Q: What surface of the target, large ribosomal subunit protein bL9, does this 66-residue minibinder cover?

Target: MKVILLKDVKKVGKKDEIVDVSDGYATNFLIPRKLAVPYNERTISQLKANQARALAEEKAHKEEALVNKKKLEEKEISFILAIGEKGKAFGAITAKKVEEKIKEEFKINVDRRKFVNFQPLNQLGPTIVEIELFKDVIAKVKVLVKDKE

Starting binder: SLEQEIAFAITQIEANAEFMDYALEALENGDEYERKRALKSYKNYSKVYKKWSKILAKLVKELAAQ

The predicted pose of the binder on its target:
């Protein structure tokens, strides 16, 4: 019996793959557990429709990410950090503070979970904060840390 | 001051631990692309976490000796 897999199934195949399995395995295990559907004209048509919708959604999300990347890279954001003895800071600019500043200045909600190799900012001067907005779309945000005076 | 150095070390440890947790979440729930990037991120943040954990241990020992 041919089935379309709804999920990766170990030793059987990957999601969206058409596989031929024993009738008993399909009817008693795969289909009842929603791991597969029978292969027919209706199910292959639904598969193609689902794939087309997913592709369109991915393309729309990527386009939005590219627009936001351009906006985020157009201007520098700044923070003030108090500096003590030997140039050591009395604190650090956290990923949360960067996320909040970006929302304030750009009206863009970025996810700090998507920051790339971020360390708290604790030195004066310019730096770059990298944010992965979408797969292969990385915004390089210019950040300036200034002394209070 | 020694207290300022301890506070700074704690900040580094907490920040890197947070990003390690984000990477572990992505390893569990992400697709193949997300898992590959998450593994690299986890290794990088874990390395920095270990560095600051050693620094903090030294600073605490110095504080106790005062």
């Amino acid at each position: 019996m041919k089935v379309i897999l709804l999920k990766d199934v170990k030793k059987v195949g990957k999601k969206d793959e058409i596989v031929d399995v024993s009738d008993g395995y399909a009817t008693n295990f795969l289909i009842p557990r929603k791991l597969a559907v029978p292969y027919n004209e209706r199910t292959i048509s639904q598969l193609k429709a689902n794939q087309a919708r997913a592709l369109a959604e991915e393309k729309a999300h990527k386009e939005e990410a590219l627009v936001n990347k351009k906006k985020l890279e157009e201007k520098e954001i700044s923070f003030i950090l108090a500096i003590g003895e030997k140039g050591k800071a009395f604190g650090a600019i956290t990923a949360k503070k960067v996320e909040e500043k970006i929302k304030e200045e750009f009206k863009i909600n970025v996810d700090r979970r998507k920051f790339v190799n971020f360390q708290p900012l604790n030195q004066l001067g310019p730096t770059i904060v990298e944010i992965e907005l979408f797969k292969d779309v990385i915004a390089k945000v210019k950040v300036l840390v200034k002394d209070k005076e | 001051s020694l207290e300022q150095e301890i506070a700074f070390a704690i900040t580094q440890i907490e920040a890197n631990a947070e990003f390690m947790d984000y990477a572990l979440e992505a390893l569990e729930n992400g697709d193949e692309y997300e898992r590959k990037r998450a593994l690299k991120s986890y290794k990088n943040y874990s390395k920095v976490y270990k560095k600051w954990s050693k620094i903090l241990a030294k600073l605490v020992k110095e504080l106790a000796a005062q």

A: It covers a mostly looped stretch from the target's R112 to N122, with F90 and A95 nearby and E132 and K135 at one edge. Binder helix 1 brings F19 against A95, F115 and F118, while helix 2 reaches N117 and E132. All structures and outcomes here are computed predictions, not assay measurements.

Q: Would the binder's F19W/Y45Q variant be preferred over the starting design?

A: No, the start is predicted to bind far better. The binder's F19 packs on the target's A95, F115 and F118, and its Y45 hydrogen-bonds to the backbone of N117 and F118. The variant has no reliable placement, and either swap could be responsible.

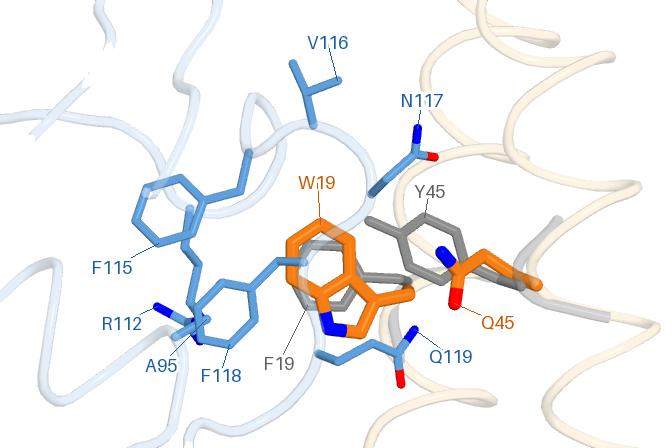
F19W/Y45Q overlaid on the earlier pose near A95, F115, N117 and F118, with old side chains gray, new ones orange and target residues blue. These views use one predicted model apiece and draw its polar contacts as dashes; the description keeps to bonds found in a majority of the models.

Q: Can N16Y/Y45E out-bind the running best?

A: No, it is predicted to fall far short, with its position unresolved. N16 hydrogen-bonds to the target's Q119, a spot tyrosine may crowd, and glutamate cannot donate hydrogen bonds as Y45's hydroxyl can.

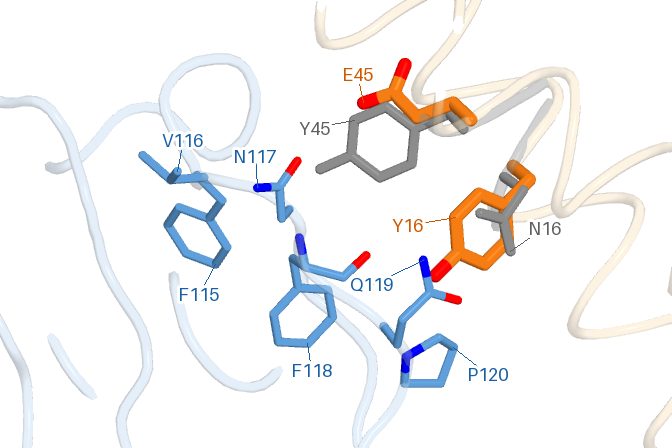
N16Y/Y45E overlaid on the earlier pose near N117, F118 and Q119.

Q: Suppose someone swaps in A15L. Is that an upgrade?

A: No, a predicted downgrade. A15, on helix 1, packs against the target's P120. The leucine variant cannot be placed with confidence, which suggests there is little room here.

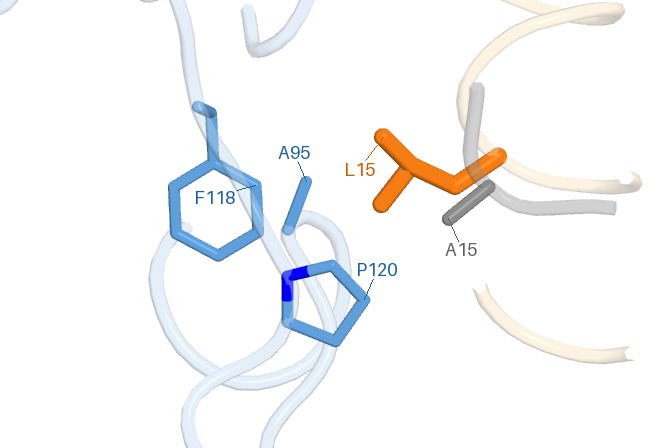
A15L beside the target's A95, F118 and P120.

Q: Would T11L/E18Q be preferred?

A: No, the running best is expected to bind better. T11 only grazes the target's A92 and P120, while E18 forms a salt bridge with R112. Glutamine removes that charge, but with two swaps and an uncertain pose, the cause stays open.

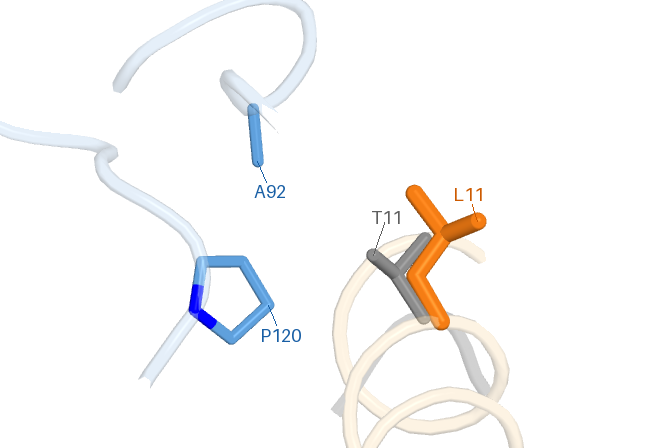
T11L overlaid on the earlier pose near A92 and P120.

Q: Can F19E/E25L out-bind the running best?

A: No, it falls short in the prediction and finds no dependable pose. Glutamate puts a charge where F19 meets a nonpolar patch, and leucine cannot keep E25's salt bridge with the target's R113.

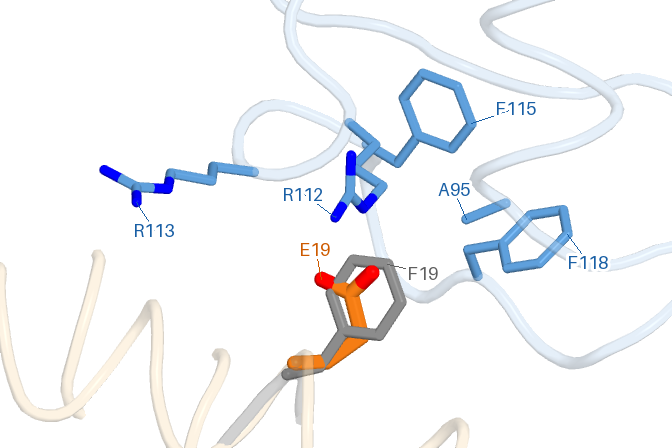
F19E overlaid on the earlier pose near A95, F115 and F118.

Q: Is F19W/R37M an upgrade?

A: No, a computed downgrade, with no trustworthy placement. Tryptophan may be too large for F19's site, and methionine gives up the salt bridge from R37, on helix 2, to the target's E132. Their effects cannot be separated.

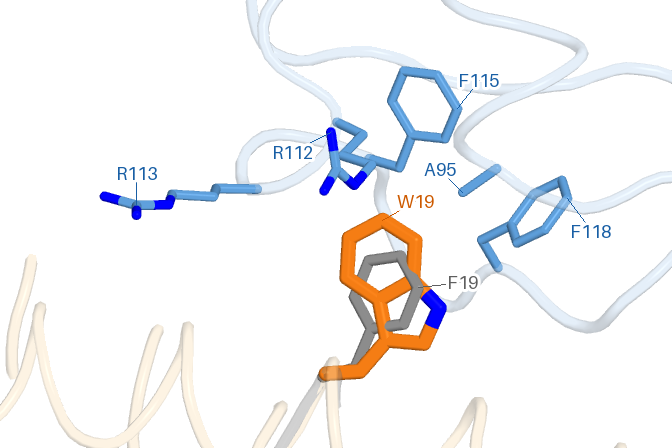
F19W overlaid on the earlier pose near A95, F115 and F118.

Q: Would Y22Q/E25Q be preferred?

A: No, the running best is predicted to bind far better. Y22 hydrogen-bonds to the target's R112 and lies against R113, which E25 pairs with. Losing both ring and charge beside these arginines may be why the variant has no settled pose.

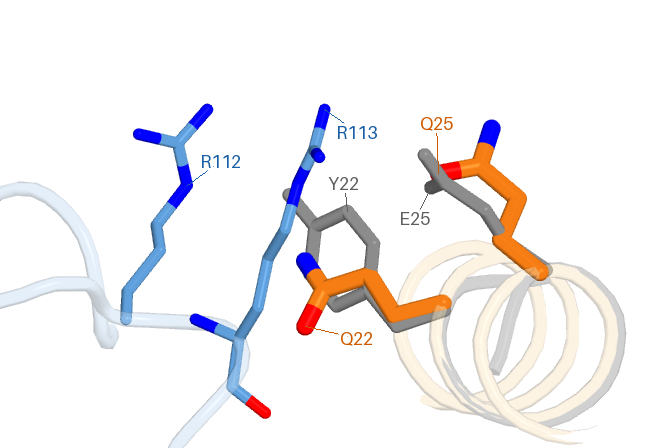
Y22Q/E25Q overlaid on the earlier pose near R112 and R113.

Q: Can F19V alone out-bind the running best?

A: No, it is predicted to fall far short, and its placement is unreliable. Valine is still hydrophobic, but probably too short to span the target's A95, F115 and F118 as the ring does.

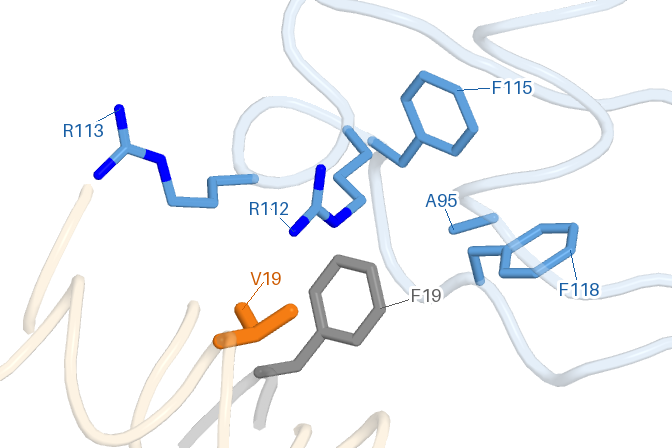
F19V beside the target's A95, F115 and F118.

Q: Suppose the swaps are F19V/Y22M. Is that an upgrade?

A: No, a predicted downgrade. Both rings go, along with the hydroxyl Y22 offers the target's R112. The drop is smaller than for F19V alone, but neither variant has a firm pose to explain why.

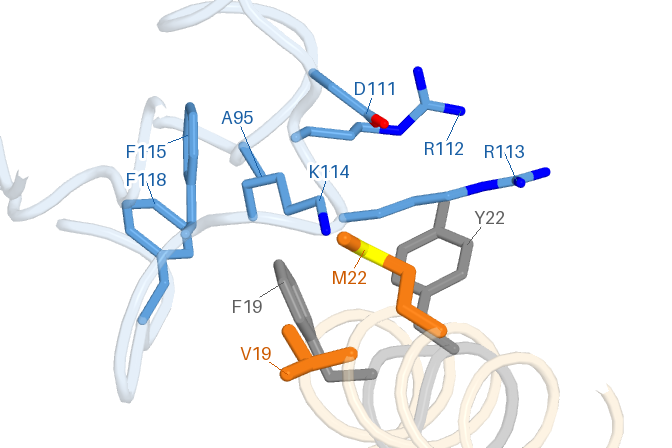
F19V/Y22M overlaid on the earlier pose near R112, R113, F115 and F118.

Q: Would E18A be preferred?

A: No, the running best is expected to bind better. Alanine cannot form E18's salt bridge with the target's R112, and the pose becomes uncertain. As a lone swap, it suggests that this charge pair matters.

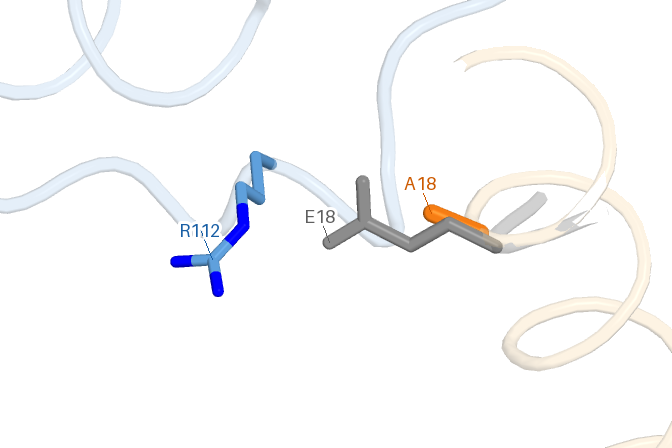
E18A overlaid on the earlier pose near R112.

Q: Can N44Y out-bind the running best?

A: Yes, it is predicted to. N44, on helix 2, hydrogen-bonds to the target's N117. Tyrosine packs on N117 and reaches on to hydrogen-bond with Q119, so its broad ring and polar tip seem to suit this loop. N44Y joins the running best.

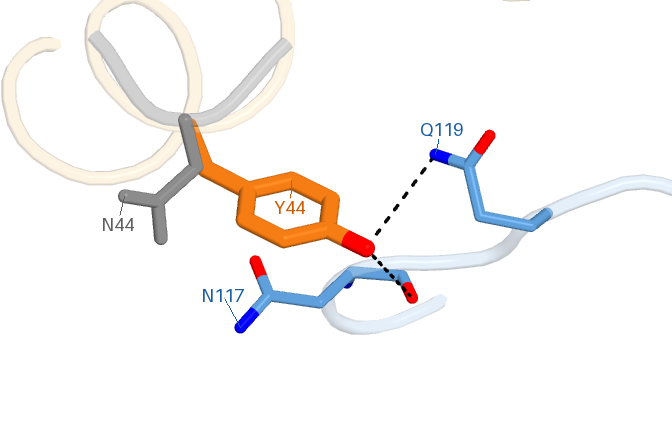
N44Y beside the target's N117 and Q119.

Q: Is adding Q4R/Q12A an upgrade?

A: Yes, a large predicted upgrade, and both swaps carry forward. In the running best Q4 only brushes the target's F90, whereas R4 packs on it. A12 mostly gives up Q12's contact with P120, yet the binder's F8 now packs on A92 and P120, and T11 on P120. A smaller residue 12 may let helix 1 settle closer, though neither swap is tested alone.

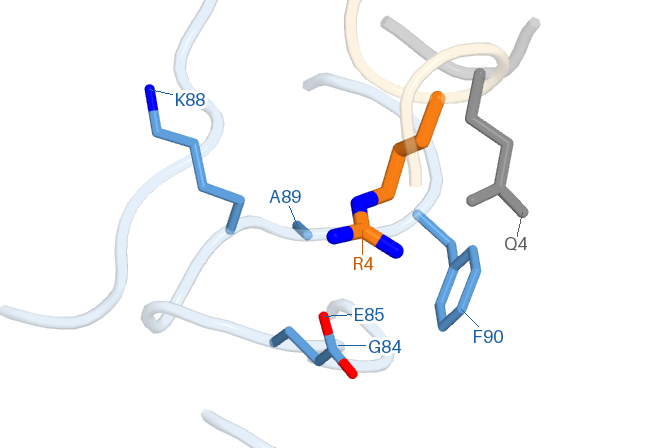
Q4R beside the target's K88, A89 and F90.

Q: Would Y33D/Y44N be preferred?

A: No, the running best is predicted to bind far better. Y33, on helix 2, hydrogen-bonds to the target's E132 and packs on K135, and aspartate may be repelled by E132. Y44N also removes the ring lying on N117. No clear pose emerges.

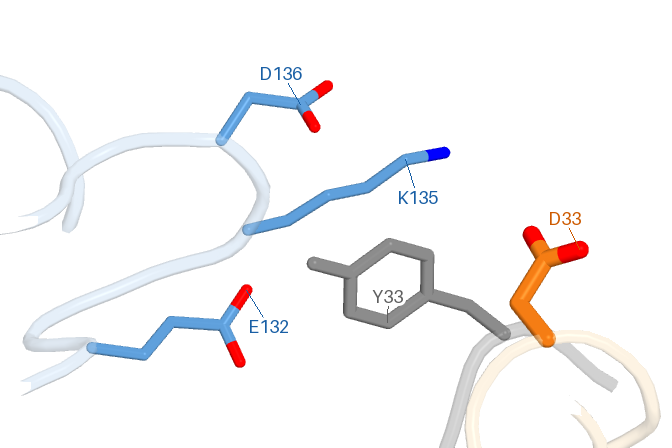
Y33D overlaid on the earlier pose near E132, K135 and D136.

Q: Can E25F out-bind the running best?

A: No, the prediction is about a tie, so E25 stays. Its salt bridge with the target's R113 goes, and phenylalanine finds no lasting contact. That bridge therefore looks dispensable.

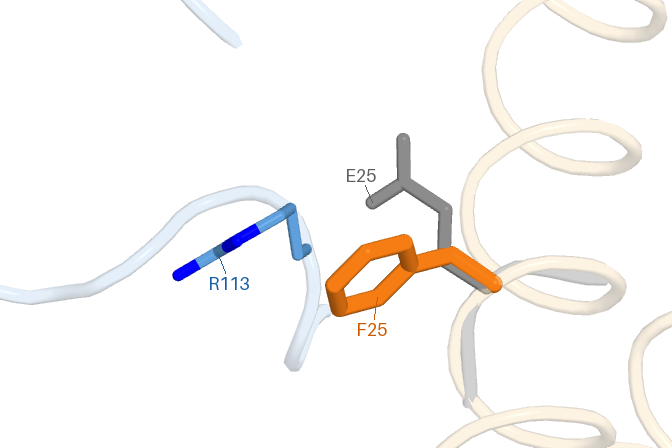
E25F beside the target's R113.

Q: Suppose someone swaps in Y33K. Is that an upgrade?

A: No, a large predicted downgrade, with no reliable pose. Lysine could in principle pair with the target's E132, but it brings a positive charge near K135 and lacks the ring that packs there. Tyrosine seems to suit both neighbours at once.

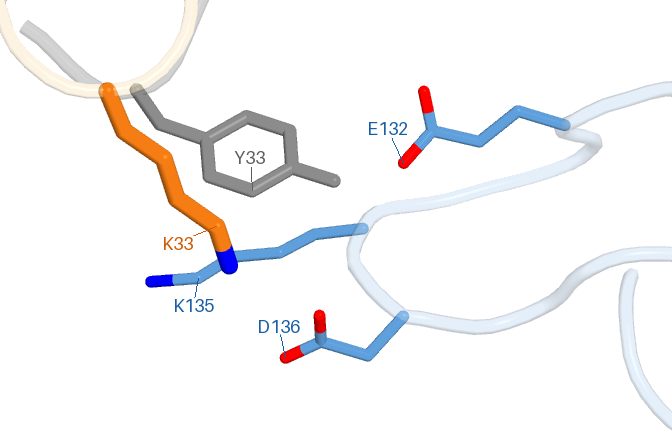
Y33K overlaid on the earlier pose near E132, K135 and D136.

Q: Would Y33K/Y44Q be preferred?

A: No, the running best is expected to bind far better. Y44's ring on the target's N117 is lost too, and the placement is again doubtful. Y33K alone costs heavily, so this says little about glutamine.

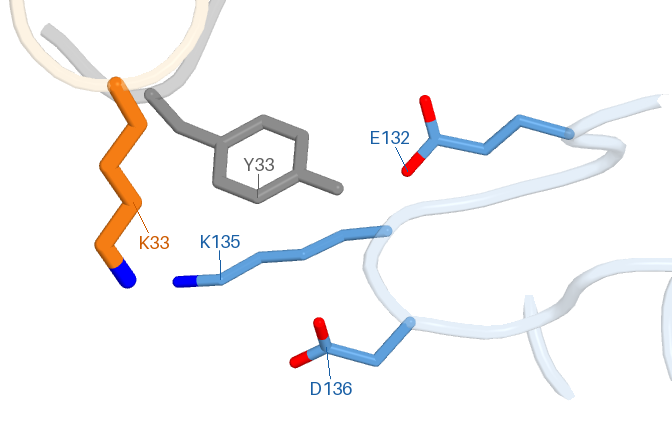
Y33K, from the paired swap, overlaid on the earlier pose near E132 and K135.

Q: Can E18R/F19R out-bind the running best?

A: No, it is predicted to fall far short, without a credible pose. E18R turns attraction to the target's R112 into likely repulsion. F19R adds another positive charge where the ring packs on A95, R112, F115 and F118.

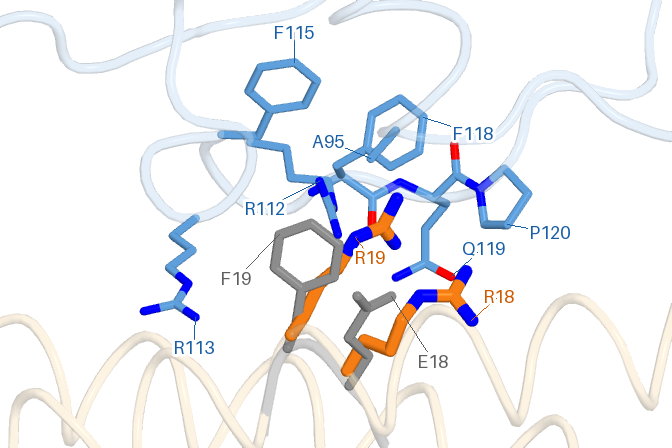
E18R/F19R overlaid on the earlier pose near A95, R112, F115 and F118.

Q: Is T11I/Y44E an upgrade?

A: No, a computed downgrade. Isoleucine extends T11's packing from the target's P120 to G91 and A92, but glutamate hardly reaches N117, where Y44 packs. Losing the ring plausibly outweighs any gain at position 11.

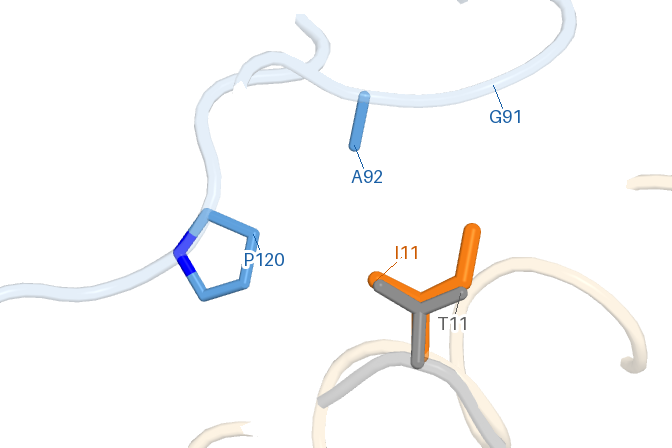
T11I beside the target's G91, A92 and P120.

Q: Would R4Q/A12V be preferred?

A: Yes, it is predicted to bind better and becomes the running best. Q4 keeps R4's packing on the target's F90 and adds a hydrogen bond to the backbone of K88. V12 only skims Q119 and P120, much as A12 skims P120. The credit cannot be divided, but position 4 evidently does not need arginine.

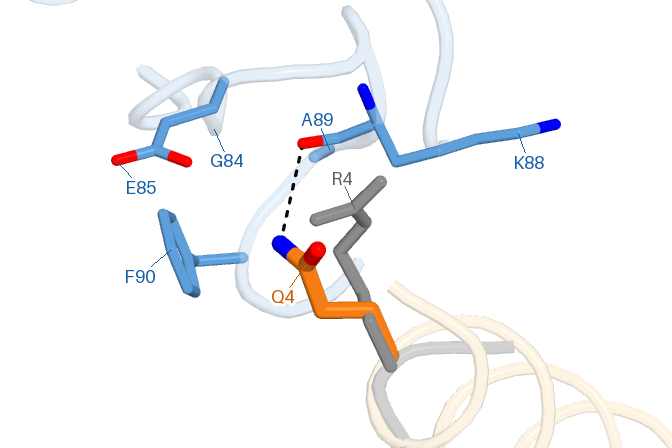
R4Q beside the target's K88, A89 and F90.

Q: Which design comes out best overall?

A: This last one, which differs from the start by Q12V/N44Y. It has a confidently modelled interface and is predicted to bind far better than the start.

Final binder: SLEQEIAFAITVIEANAEFMDYALEALENGDEYERKRALKSYKYYSKVYKKWSKILAKLVKELAAQ

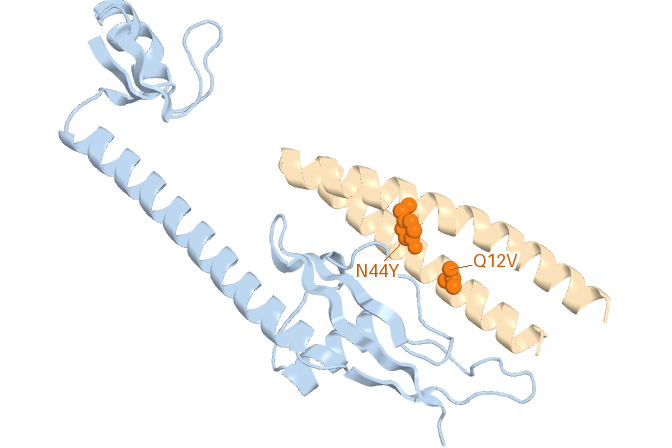
The final complex, with the target pale blue, the binder pale orange and the side chains that differ from the start as orange spheres.

Q: What does this target want from a binder?

A: On helix 1, the predictions favor phenylalanine at 19 against the target's A95, F115 and F118, glutamate at 18 facing R112, and a small alanine at 15 against P120. They also lean toward a compact residue at 12, with F8 and T11 packing on P120 and Q4 on F90. On helix 2, they favor tyrosine at 33, between the target's E132 and K135, and at 44, along N117 and Q119.

The binder's N16, Y22, R37 and Y45 also hold contacts and look worth keeping, though they change only in paired swaps. Position 25 appears tolerant. The predictions argue against shrinking F19, enlarging A15, removing E18's charge or putting a charged residue in place of Y33.